The target was a DUF4351 domain-containing protein from Clostridium.

Target sequence: MTEIGKMIRDEGLKEGRQEGLKEGMEIGKVELLIKQLIKKFKKIPSEYEEKIKKLPVTTIDVIATDIFVLEFVKDLDEYF

Starting minibinder: SRMIIFLAARRIASDYGKRKDPDLGRSMRARIEETYAAMVAEDPDDTDDSTDRMADALIDVMLEEIERWKARRRAA

However plausible they appear, the structures and binding effects described here are computed predictions, not measurements.

## Variant 1: A8Q and I12T

The substitutions A8Q and I12T decreased predicted affinity relative to the starting design, which remained the template, the best design so far. On binder helix 1, A8 had rested against target G28 and K29, and I12 against target L32. The variant could not be placed reliably, so its contacts were unknown. Glutamine may have been too long for the close approach to a glycine, or threonine too polar beside a leucine.

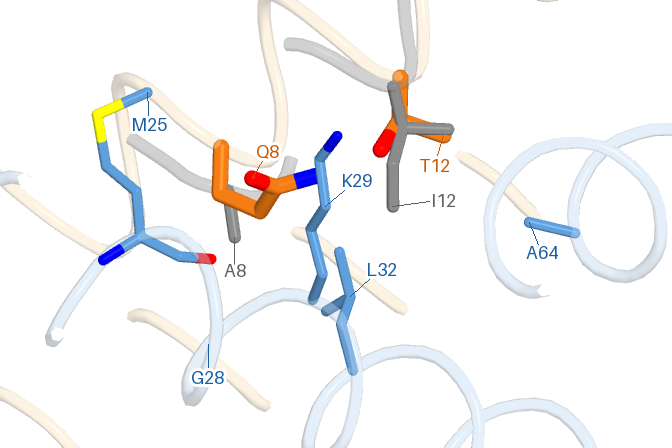
A8Q and I12T near target G28, K29 and L32, with old side chains in gray, new ones in orange and target residues in blue. In every panel, a dashed line is a polar contact in that particular model; the text follows the consensus of the predictions, so the two can differ.

## Variant 2: A55R

A55R underperformed the template in silico and was dropped. The alanine, on binder helix 3, had lain against target K35. No dependable binding geometry emerged for the variant, but a long, positive side chain could have both crowded and repelled that lysine.

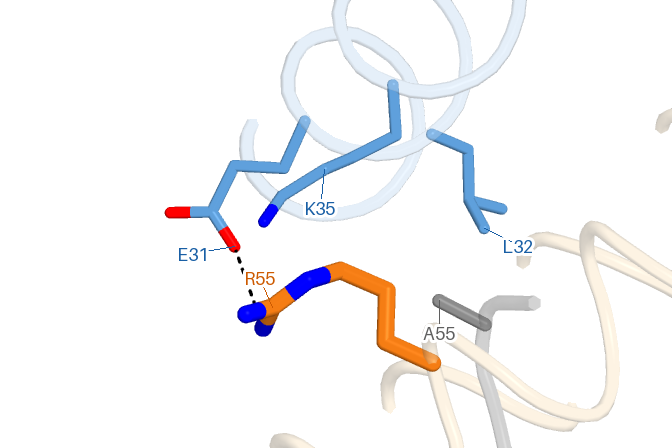
A55R beside target E31, L32 and K35.

## Variant 3: I4E and Y16A

With I4E and Y16A on helix 1, the modelled interface deteriorated, and neither was kept. Binder I4 had covered target G24, while Y16 had contacted target A64, T65 and F68 and hydrogen-bonded to the A64 backbone. The variant's placement was uncertain. Either a charge at a nonpolar contact or the removal of the aromatic ring could have been responsible.

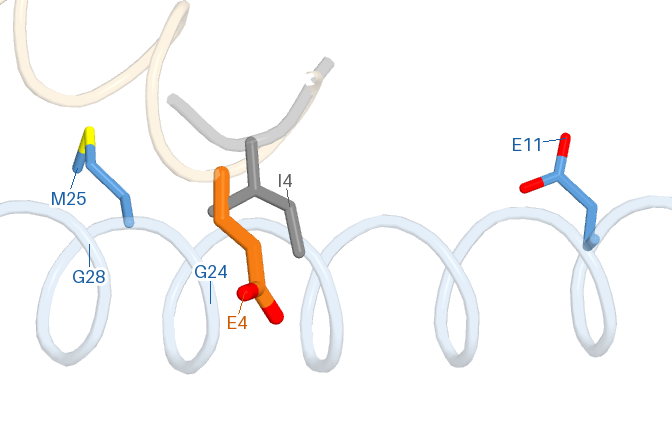
I4E near target G24, M25 and G28.

## Variant 4: D56R

Predicted affinity decreased with D56R, leaving the template unchanged. Binder D56, on helix 3, had only grazed target K39, and the variant gave no trustworthy model of the complex. So faint a contact explained little, although reversing the charge near a lysine may have introduced repulsion.

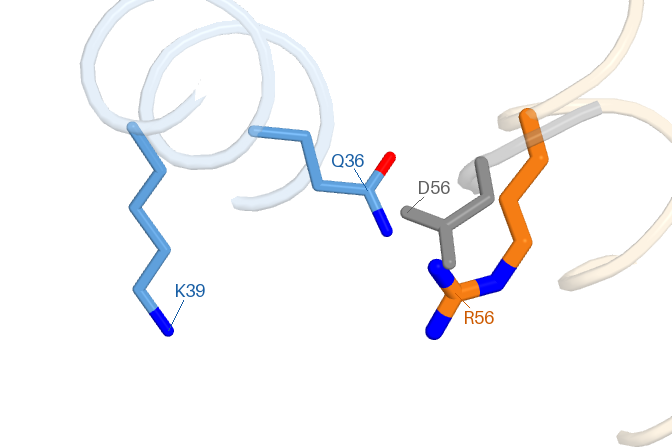
D56R with target Q36 and K39.

## Variant 5: R11D and L58F

The combination of R11D and L58F outperformed the template in silico by a wide margin. On helix 1, R11 had leaned against target M25 and K29, bringing its positive charge close to that of the lysine. D11 kept both contacts and formed a salt bridge with K29, although it also lay near the negative target D61.

At position 58 on helix 3, neither leucine nor phenylalanine contacted the target consistently. Turning repulsion into attraction at K29 was therefore the likelier explanation, but an effect of F58 on the binder's own fold could not be excluded. Both substitutions entered the template.

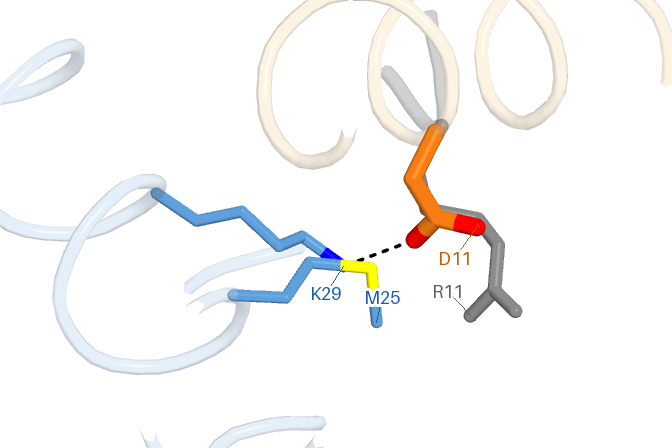
R11D beside target M25 and K29.

## Variant 6: Y16S and M62W

When Y16S was paired with M62W, predicted affinity decreased, and the pair was set aside. Serine touched target A64 and T65 but lacked the tyrosine's hydrogen bond to the A64 backbone and its contact with target F68. On helix 3, W62 reached target Q36 and A64, where methionine had only brushed Q36. The binder also shifted, separating its I12 from target L32 and breaking the salt bridge between its K20 and target D66. The lost ring, the added bulk or both may have unseated it.

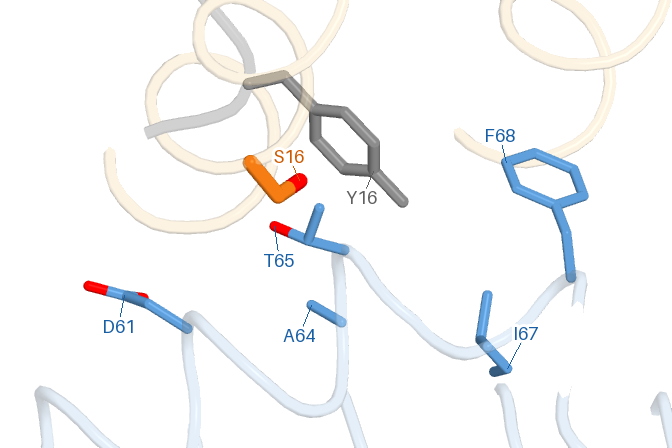
Y16S near target A64, T65 and F68.

## Variant 7: M62T

M62T left predicted affinity about the same and was not adopted. Threonine, like methionine, made only marginal contact with target Q36, while binder Y16 gained a contact with target A64. Position 62 seemed to contribute little in this template, so a smaller side chain was tolerated.

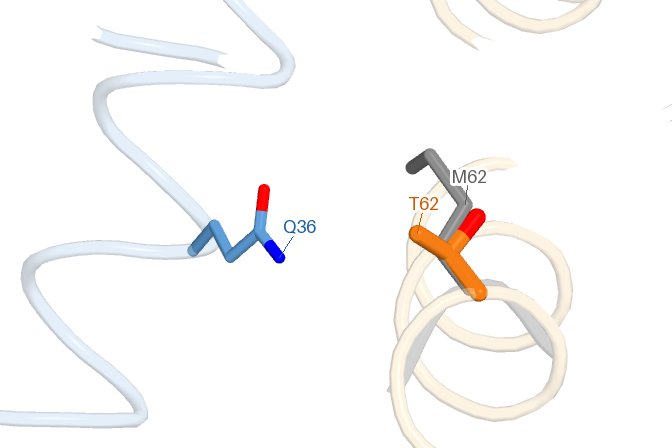
M62T next to target Q36.

## Variant 8: D15L

With D15L, the modelled interface improved. The aspartate on helix 1 had formed a salt bridge with target K29 but had also sat close to the like charge of target D61. Leucine gave up the bridge and settled against D61. Relief of repulsion probably outweighed the lost attraction, particularly as binder D11 already offered K29 a partner. L15 was carried forward.

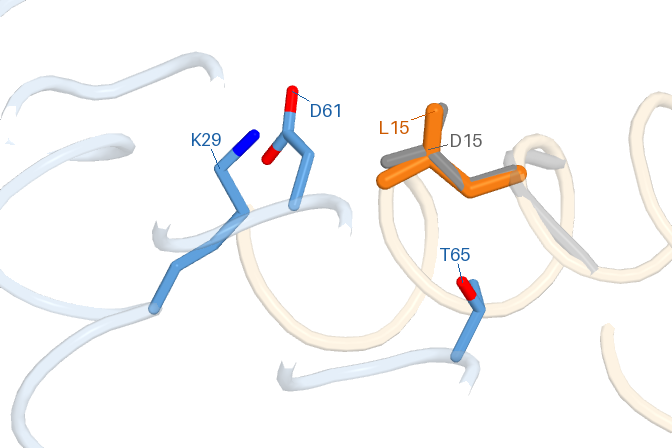
D15L among target K29, D61 and T65.

## Variant 9: L7I and D11F

Together, L7I and D11F decreased predicted affinity sharply and were rejected. On helix 1, I7 met target M25 as leucine had, and binder I5 gained a contact with target E31. F11 still touched target M25 and K29 but could form no salt bridge. Arginine, aspartate and phenylalanine had thus all reached the same residues from position 11, suggesting that negative charge was what mattered, though neither substitution there was tested alone.

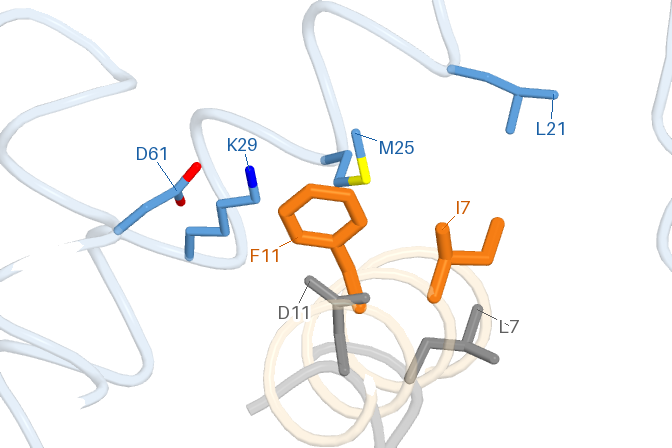
L7I and D11F with target L21, M25, K29 and D61.

## Variant 10: L15F

The L15F variant underperformed in silico, so leucine stayed. Phenylalanine kept the contact with target D61 and extended to target V62 and T65, while binder R19 gained a salt bridge with target D66. These added contacts did not explain the result. The rigid ring may simply have fitted less comfortably than leucine.

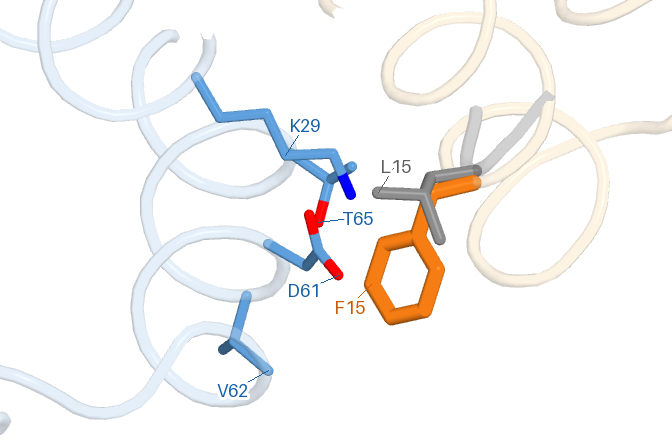
L15F near target D61, V62 and T65.

## Variant 11: L15P and Y16A

After L15P and Y16A, the modelled interface deteriorated severely, and the template was retained. P15 lost the leucine's contact with target D61 and scarcely reached T65. A16 lost the hydrogen bond to target A64 and only skimmed T65 and F68. Binder R19 parted from target V62, and binder K20 from target T65 and D66, losses that new contacts elsewhere apparently did not offset. Proline, which lacks a backbone amide hydrogen, may have distorted helix 1 just where alanine removed a large contact surface.

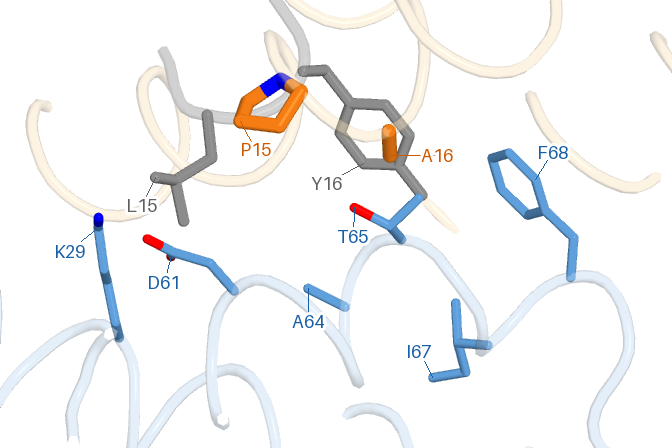
L15P and Y16A facing target D61, A64, T65 and F68.

## Variant 12: R19S and I66V

R19S with I66V performed about as well as the template in silico and was not carried forward. On helix 1, R19 had contacted target D61, V62 and T65, whereas serine hardly reached T65. On helix 3, valine preserved the isoleucine's contact with target F68. The arginine's contacts therefore appeared dispensable, and a smaller nonpolar residue seemed sufficient at position 66.

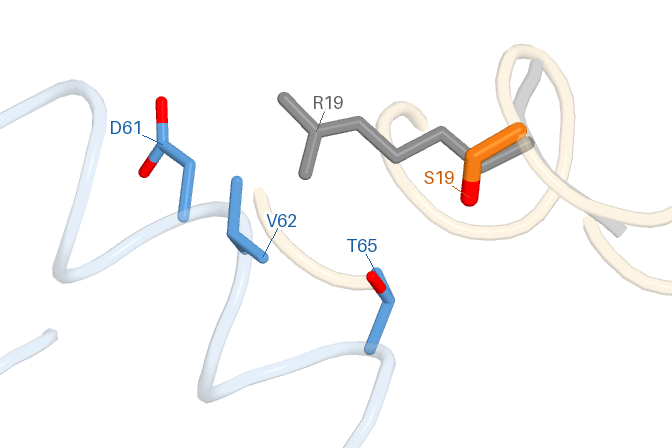
R19S with target D61, V62 and T65.

## Variant 13: Y16I

Y16I decreased predicted affinity and was discarded. Isoleucine retained the contact with target T65 but neither reached target F68 nor hydrogen-bonded to the A64 backbone, and binder R19 lost touch with target V62. This substitution isolated position 16 and suggested that hydrophobicity alone could not replace the tyrosine's length and flat ring.

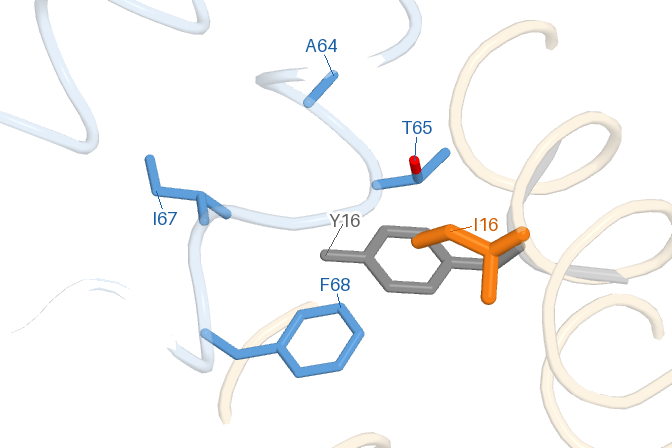
Y16I beside target A64, T65 and F68.

## Variant 14: Y16R

The modelled interface deteriorated with Y16R, and tyrosine was kept. Arginine preserved the hydrogen bond to the target A64 backbone and the F68 contact, and added a hydrogen bond to target Q36, but no longer lay against T65. Binder K20 exchanged its salt bridge with target D66 for a hydrogen bond to the T65 backbone. Binder R19 lost target V62, while binder L24 and L63 gained target F68 and Q36, respectively. Extra hydrogen bonds apparently could not make up for the way tyrosine fitted among its neighbours.

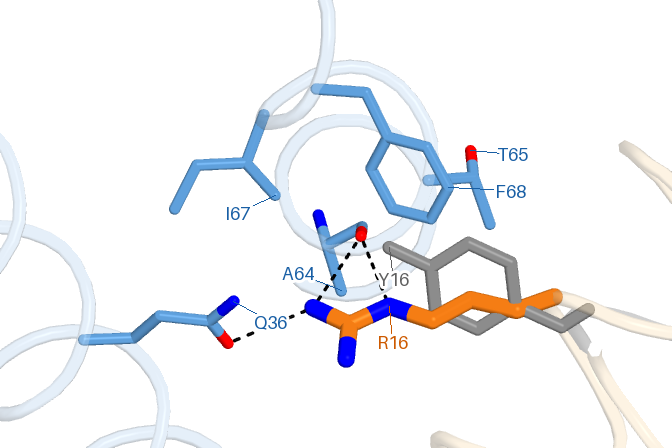
Y16R among target Q36, A64, T65 and F68.

## Variant 15: D52T

Predicted affinity was essentially unchanged by D52T, and the template stood. The aspartate on helix 3 had formed a salt bridge with target K35, which threonine only brushed. The bridge seemed to be worth little, perhaps because water competed effectively for both charges.

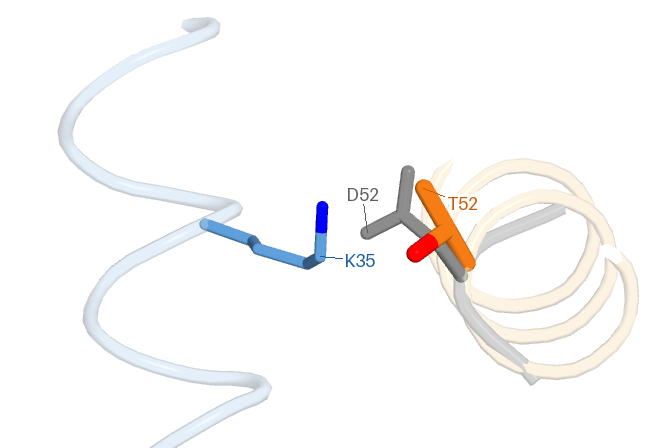
D52T next to target K35.

## Variant 16: I59N and L63E

The helix 3 pair I59N and L63E underperformed in silico and was dropped. Binder I59 had nestled among target L32, K35, Q36 and K39, whereas asparagine engaged only Q36, with a hydrogen bond. E63 touched target F68, where leucine had made no consistent contact. Binder I12 and R19 also lost target L32 and V62, respectively. The cost could have come from reduced nonpolar contact at position 59, from a carboxylate beside an aromatic ring, or from both.

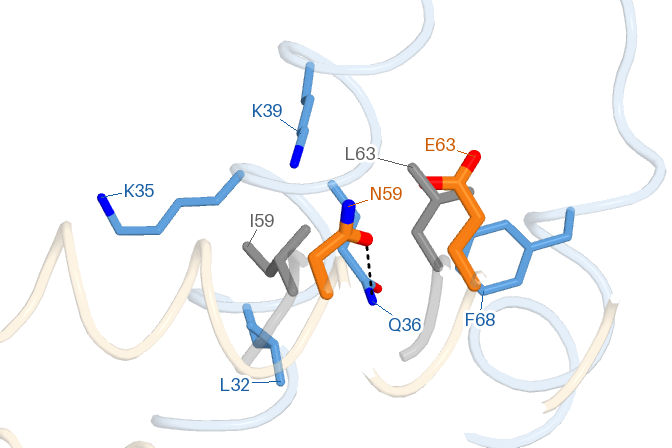
I59N and L63E with target L32, K35, Q36, K39 and F68.

## Variant 17: I59L

With I59L, the modelled interface neither improved nor deteriorated appreciably, so isoleucine remained. Leucine held the contacts with target L32, K35 and Q36 but not K39, and binder D56 gained one with K35. A nonpolar side chain of equal size seemed to serve despite its different branching.

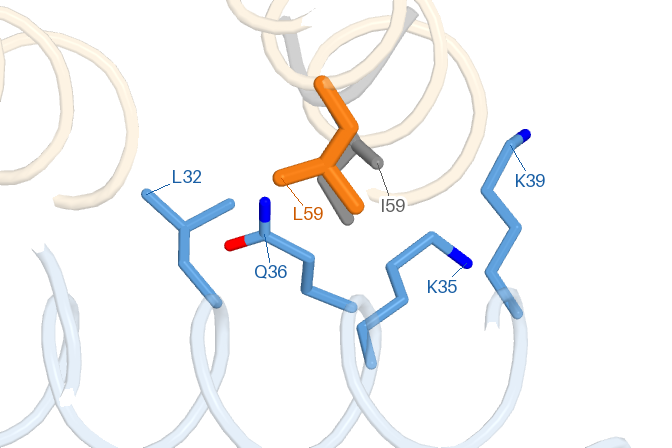
I59L among target L32, K35, Q36 and K39.

## Variant 18: I59Y and D60W

Introducing I59Y and D60W increased predicted affinity, and both joined the template. Y59 left target L32 and K35, kept Q36 and K39, and extended to K40 and F68. W60 replaced the aspartate's salt bridge to target K39 with a packing contact. Aromatic rings can lie along the methylene groups of lysine, which may explain why this region accepted them, although the two contributions could not be separated.

Helix 1 adjusted as well. Binder I4 gained target G28 and I5 gained target E31, while I12 left target L32, and Y16 lost its hydrogen bond to target A64 and its F68 contact. On helix 3, D56 came to rest against target K39.

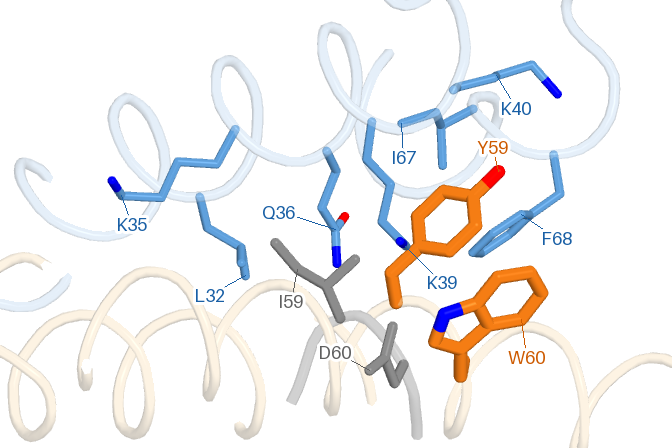
I59Y and D60W near target Q36, K39, K40 and F68.

## Variant 19: Y59W

Y59W roughly matched the template in silico and was not adopted. Tryptophan kept the tyrosine's contacts with target Q36, K39, K40 and F68 and added I67, while binder Y16 regained its hydrogen bond to the target A64 backbone. These additions brought no evident benefit, suggesting that either aromatic residue filled the site adequately.

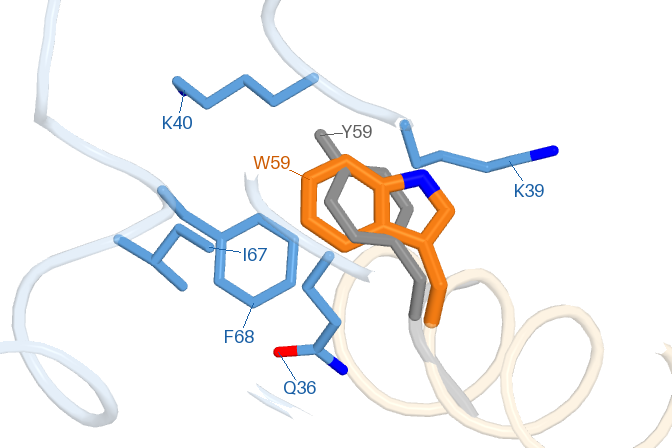
Y59W with target Q36, K39, K40, I67 and F68.

## The final design and the target's preferences

The best design was variant 18, which carried R11D, D15L, L58F, I59Y and D60W. It far outperformed the starting design in silico, and its interface was predicted with confidence.

Final sequence: SRMIIFLAARDIASLYGKRKDPDLGRSMRARIEETYAAMVAEDPDDTDDSTDRMADAFYWVMLEEIERWKARRRAA

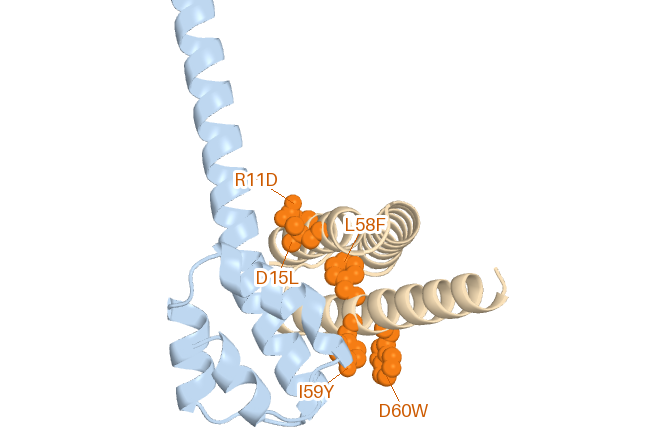
The final complex, with the target in pale blue, the binder in pale orange and side chains that differ from the start as orange spheres.

Binder helices 1 and 3 carried the modelled interface. On helix 1, the predictions favored aspartate at position 11 to pair with target K29, and an uncharged, moderately sized leucine at 15 beside target D61. They favored tyrosine at 16 over every replacement tried, although in the final model it retained only its contact with target T65. Less directly, they supported keeping nonpolar I4 and I12 and a small A8.

On helix 3, the predictions favored tyrosine or tryptophan at position 59, reaching target Q36, K39, K40 and F68, together with tryptophan at 60 against K39. Smaller residues were tolerated at binder positions 19, 52, 62 and 66. The predictions disfavored arginine near the target's lysines, at 55, 56 and probably 11, as well as aspartate or phenylalanine at 15. On the evidence of paired substitutions, they also argued against phenylalanine at 11, proline at 15 and a small polar residue at 59.